Designing a minibinder against a Stenotrophomonas tail fiber assembly protein

The target is a tail fiber assembly protein from Stenotrophomonas, possibly a single domain of it: MYAITESGYRAIAPDMPIAQGETRVDILPPSLLARIRSDQVKAERSQRLRATDWTQMPDAPLTALEKAAYQTYRQALRDLPSLQGFPDVPWPTLPTIRDGTANSGEGAVYP

The starting minibinder has this sequence: SLSIYEKMEILSDEAYEQGKPDKYIWVDYNGNIFLKDAKTGTEQYIGSLADPEFTPEDLRYKFKLFLKQ

Structure prediction before any mutation:
Amino acid sequence: MYAITESGYRAIAPDMPIAQGETRVDILPPSLLARIRSDQVKAERSQRLRATDWTQMPDAPLTALEKAAYQTYRQALRDLPSLQGFPDVPWPTLPTIRDGTANSGEGAVYP
Amino acid sequence: SLSIYEKMEILSDEAYEQGKPDKYIWVDYNGNIFLKDAKTGTEQYIGSLADPEFTPEDLRYKFKLFLKQ
């Protein structure tokens, strides 16, 4: 249960009195949940960018094709907030180099 | 594992049961997290929902310290 205002919210006990200007709700409004989810997806995007920073080093042990694949992946990450339907969009798939096929182990799911 | 929202609800209930309803966790609509004291007007920024390194246990630790003040 939550008390919400125009500027933010707090968790409350079911029988806790609320202050003037607060509205008691059982669940947070959908628009607020969408903002929270957007922030979570942006945080995960930043983590995925950091995890692939090594691929951009001049001495990374990668072929030119692999470097280009990682650059494409990283650009797709940067572009995520601009997609229609963000934050409910699929994650880009990490590059695979196993046998040169599209056997990427497609289990990419939303966070 | 508990989500940060489940943790906020648990921590709020615990503070209320301890007779400390004036100390609480506040979240603004940008996902910024504050510890507030309604008696003193104190506001302390402690993290953000957008920070993947800010965990439910970090929230618990910081709030428990705040309750002792």

Every structure here is computed, and every statement about binding is a prediction, not a measurement.

What does Y24K, in the binder's first strand, do to the starting design? It is predicted to destabilize the complex severely. Y24 lies against the target's R10, whereas the lysine mutant cannot be placed on the target with any confidence. A plausible reason is that an aromatic face suits arginine, while lysine removes that face and brings a like charge. The starting design remains the baseline.

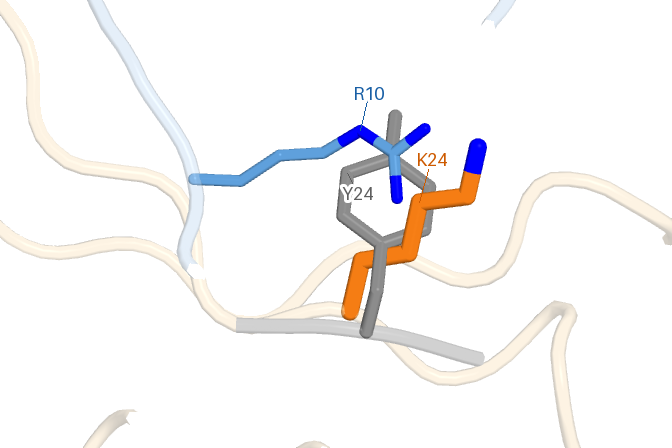
Y24K beside the target's R10, with the old side chain in gray, the new one in orange and target residues in blue. Only one of the repeated predictions is pictured each time, with dashes for its possible hydrogen bonds; the text follows the consensus of the predictions, so the two can differ.

How does Y16F, in the binder's first helix, compare? Predicted binding is about the same. Phenylalanine rests against the target's loop residues A13, D15 and M16 just as tyrosine does, suggesting that the ring supplies the contact and the hydroxyl adds little. The baseline keeps Y16.

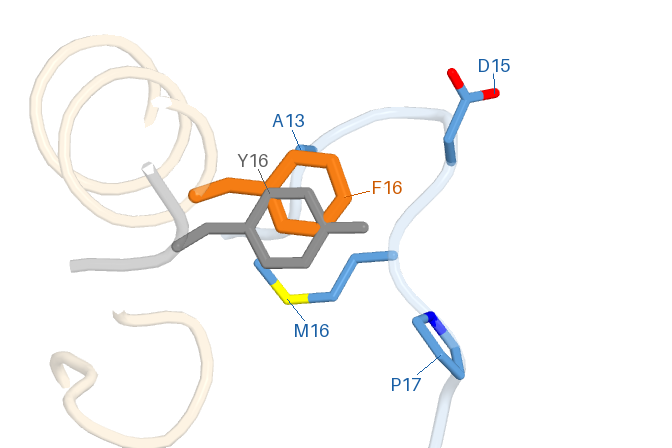
Y16F with the target's A13, D15, M16 and P17.

What about Y29L, in a binder loop? The calculation has no real preference. Y29 hydrogen-bonds to the backbone of the target's T5 and G8, and touches the stretch from T5 to Y9 as well as L32. Leucine retains only the contact with S7 and a hydrogen bond between their backbones. The contacts do not explain why so much can go at no apparent cost. The edit is not kept.

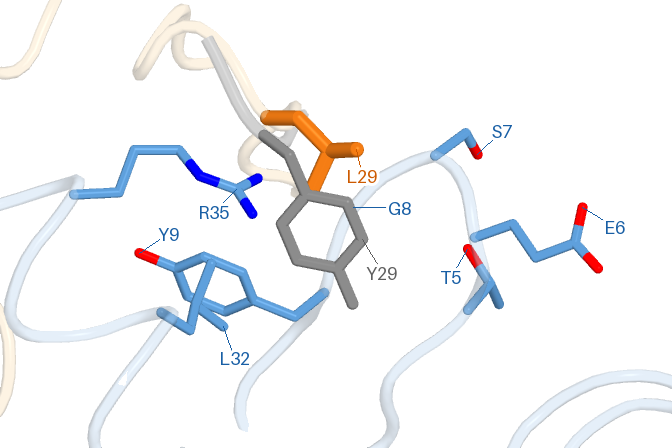
Y29L with the target's T5 through Y9, L32 and R35.

Where does Y5L, early in the binder's first helix, lead? This mutant is predicted to bind far more tightly. Tyrosine touches the target's Y9 and L28; leucine keeps L28 and adds a hydrogen bond, through backbone, with the target's Y2. Elsewhere, the binder's S1 gains a hydrogen bond to the target's Q40 and its Y16 gains one to the backbone of D15, while its Y29 loses the bond to S7. The smaller hydrophobic side chain may let the helix settle more comfortably. Y5L enters the baseline.

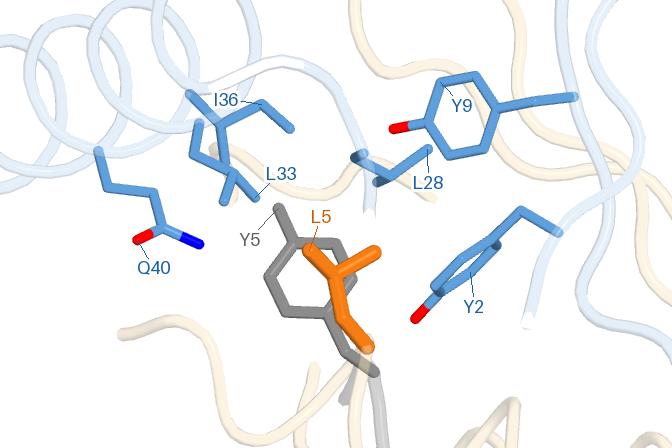
Y5L among the target's Y2, Y9, L28, L33, I36 and Q40.

What follows from S12A, further along that helix? The modelled complex is about as stable as before. Serine touches the target's A11 and hydrogen-bonds to its backbone. Alanine gives up that bond but touches both A11 and I12, and the binder's Y16 loses its bond to the target's D15. Added nonpolar contact may offset the polar losses. S12 stays.

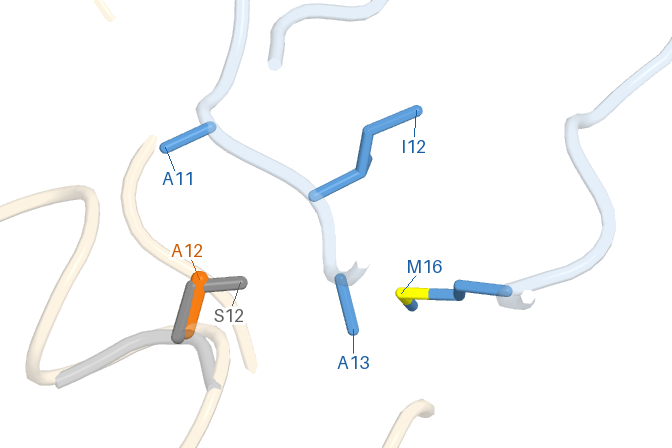
S12A with the target's A11, I12, A13 and M16.

How does V27A, in the binder's first strand, fare? It is predicted to diminish binding. Both residues touch the target's Y9 and pair with it backbone to backbone, and in the mutant the binder's L5 reaches Y9 too, so the contacts alone do not explain the decline. Valine's branched side chain probably supports the strand and fills the space better than a methyl group. The baseline keeps valine.

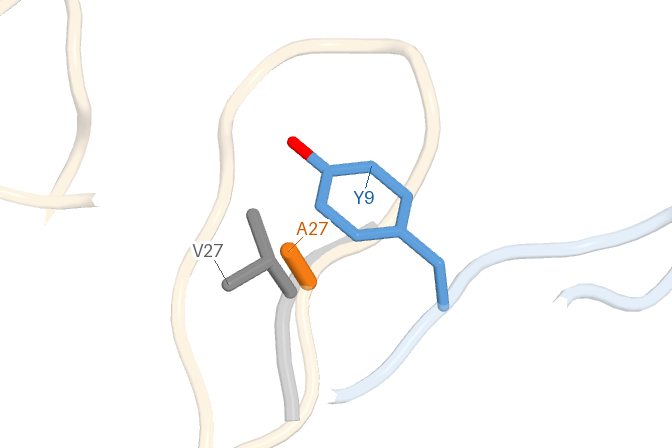
V27A next to the target's Y9.

What happens with A50Y, in a binder loop? The edit is predicted to stabilize the complex. Alanine reaches only the target's D39, while tyrosine extends across I36, D39 and Q40 on a target helix. The broad ring probably covers I36 and the nonpolar parts of its polar neighbors, outweighing the loss of the binder's S1 bond to Q40. The baseline now carries Y5L and A50Y.

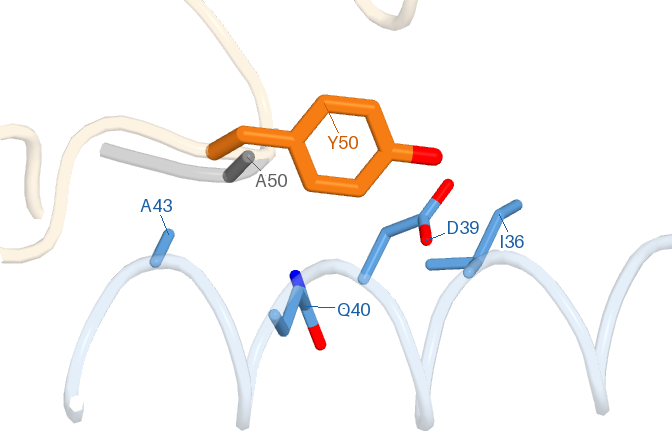
A50Y with the target's I36, D39, Q40 and A43.

What is the effect of D28G, in the binder's first strand? Predicted binding hardly moves. Aspartate and glycine both merely graze the target's S7, G8 and Y9. Nearby, the binder's W26 trades the target's T5, Y9 and R10 for S7, its Y29 regains the backbone bond with S7, and its L5 reaches Y9. These shifts seem to balance, and the edit is set aside.

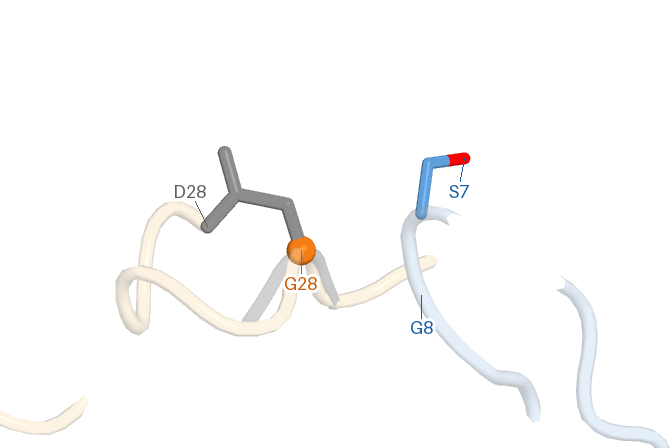
D28G near the target's S7 and G8.

And L5Y, which restores the binder's original tyrosine? The calculation disfavors it. Tyrosine keeps the bond to the target's Y2 and the contact with L28, adds contact with Y2 and Y9, and hydrogen-bonds to Y9, while the binder's Y16 loses its bond to D15. More contacts at a position need not mean a better fit. Leucine is preferred with either alanine or tyrosine at binder position 50, perhaps because the ring is too bulky here. L5 stays.

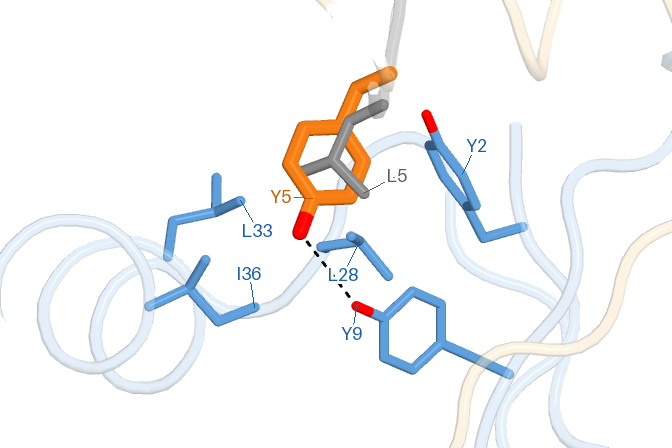
L5Y among the target's Y2, Y9, L28, L33 and I36.

What comes of Y50Q in the binder's loop? The mutant is predicted to bind more weakly. Glutamine loses the target's I36 and Q40 and touches only D39, as alanine did. A longer side chain alone seems insufficient, and the broad ring is the likely source of tyrosine's advantage. Y50 is retained.

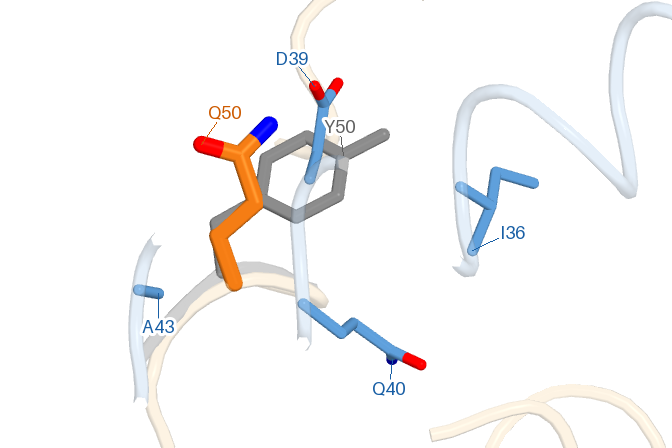
Y50Q with the target's I36, D39, Q40 and A43.

How is Y16W received in the binder's first helix? It is neither favored nor disfavored by the calculation. Tryptophan keeps the target's A13, D15 and M16 and extends to P17, but lacks tyrosine's hydrogen bond to the D15 backbone. This loop appears to accept a larger ring without rewarding it, so the baseline stands.

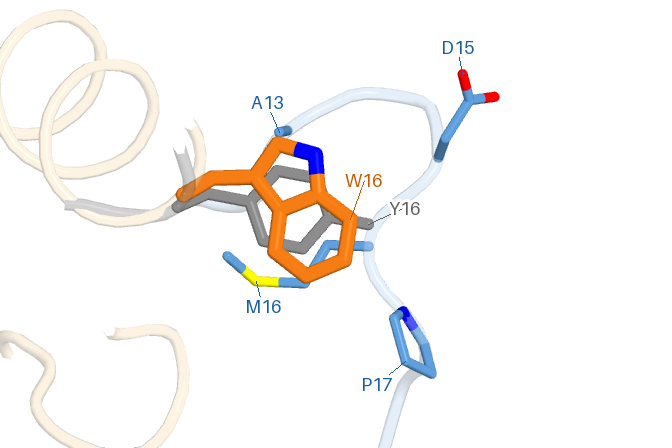
Y16W with the target's A13, D15, M16 and P17.

What does reversing a binder charge with D28R do? Predicted affinity is essentially unchanged. Arginine only brushes the target's S7 and G8, and no longer Y9. The binder's Y29 recovers its backbone bond with S7, while its Y16 loses the bond to D15. With negative, positive and absent side chains performing alike, binder position 28 seems peripheral. D28 remains.

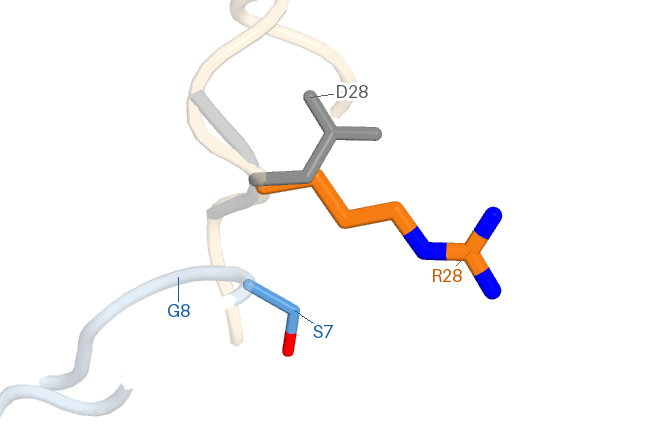
D28R near the target's S7 and G8.

Where does P21F, in a binder loop, leave the design? It stays about level in predicted binding. Proline scarcely reaches the target's R10 and M16, whereas phenylalanine rests against M16, and the binder's Y16 gains a hydrogen bond to D15. Aromatic rings often suit methionine, but this pairing may be too exposed to matter. The edit is not carried forward.

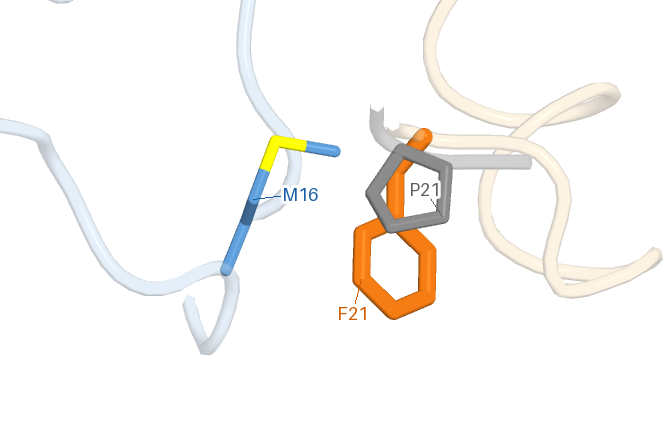
P21F beside the target's M16.

What does Y16F do now that the binder's tyrosine hydrogen-bonds to the target's D15 backbone? Once more, the calculation sees little difference. Phenylalanine cannot make that bond but preserves the contacts with the target's A13, D15 and M16. The bond therefore looks dispensable, and an unlikely explanation for the effects at binder position 5. The baseline keeps tyrosine.

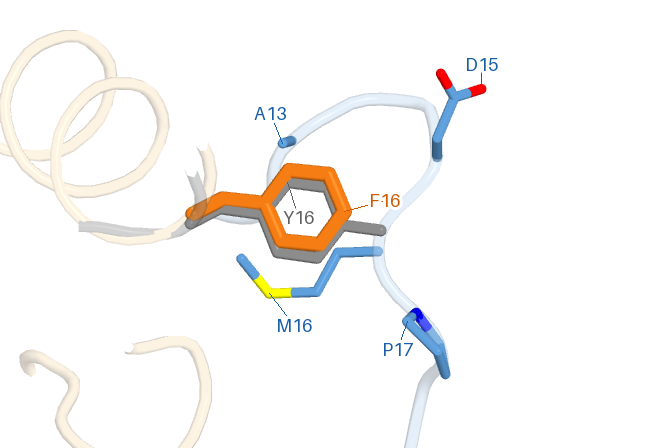
Y16F on the updated baseline, with the target's A13, D15, M16 and P17.

How does V27I play out in the binder's strand? It is predicted to bind about as well as the baseline. Isoleucine preserves both the backbone pairing and the contact with the target's Y9. The binder's S1, L5 and M8 pick up the target's Q40, Y9 and Y2, respectively, while its L5 and Y16 lose their bonds to Y2 and D15. Set beside alanine, this supports a preference for side chains branched at the beta carbon. V27 stays.

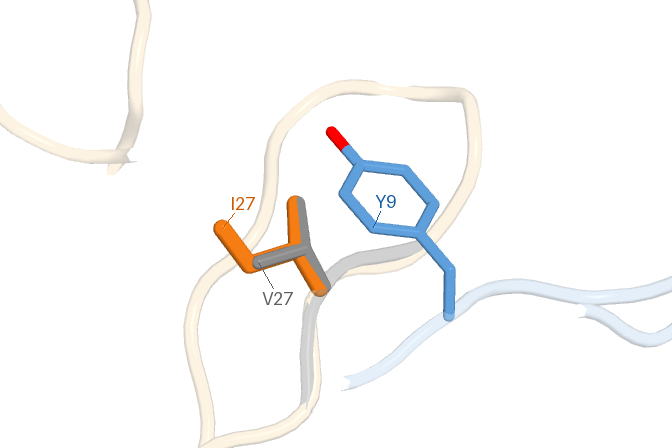
V27I next to the target's Y9.

What about Y29N in the binder's loop? Predicted stability holds roughly steady. Asparagine gives up tyrosine's bonds to the target's T5 and G8 and most of its reach, but touches S7, bonds to the E6 backbone and pairs backbone to backbone with S7. The binder's Y16 again loses its bond to D15. Leucine also makes the S7 pairing, so backbone placement may matter more here than the side chain. The edit is not adopted.

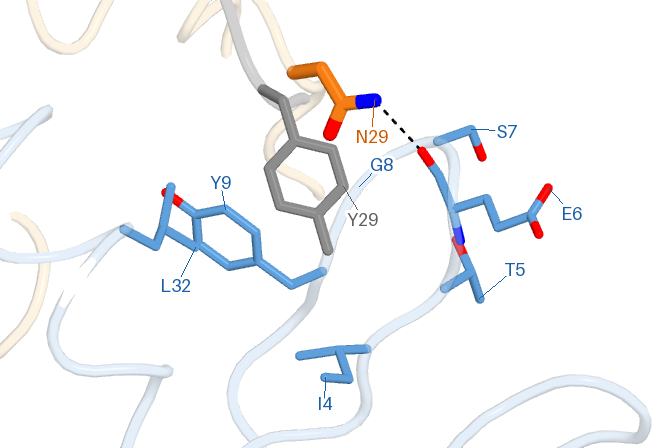
Y29N with the target's I4 through Y9 and L32.

The best design overall carries Y5L and A50Y. It is predicted to bind far more tightly than the start, with a confidently modelled interface: SLSILEKMEILSDEAYEQGKPDKYIWVDYNGNIFLKDAKTGTEQYIGSLYDPEFTPEDLRYKFKLFLKQ

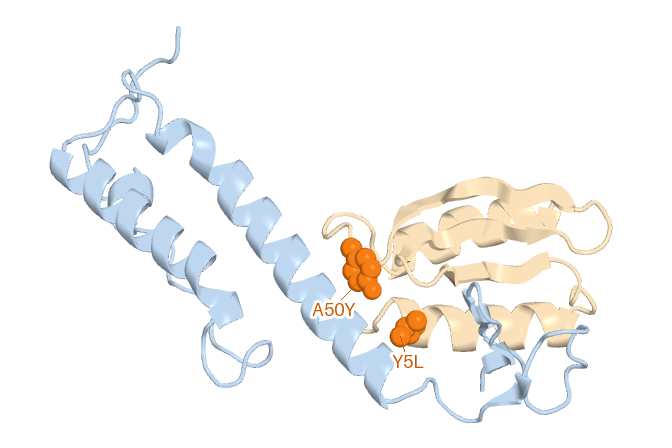
The final complex, with the target in pale blue, the binder in pale orange and the side chains that differ from the start as orange spheres.

So what does this target want from a binder? The predictions favor a binder strand paired with the target's Y9, with valine or isoleucine at position 27 and tyrosine at 24 against the target's R10. They also favor leucine at binder position 5 beside the target's L28, and tyrosine at 50 across the target's I36, D39 and Q40.

Binder position 16 accepts each aromatic ring tried, and positions 12, 21, 28 and 29 tolerate the substitutions made there. Other binder residues contribute modelled contacts but are never varied: E9 meets the target's Y2, W26 covers T5 and G8 through R10, and L49, P52 and E53 line the target's helix from I36 to Q47.

The calculations argue most strongly against lysine at binder position 24, and also against tyrosine at 5, alanine at 27, and alanine or glutamine at 50. Overall, they appear to favor well-fitted hydrophobic and aromatic side chains over a mere accumulation of hydrogen bonds.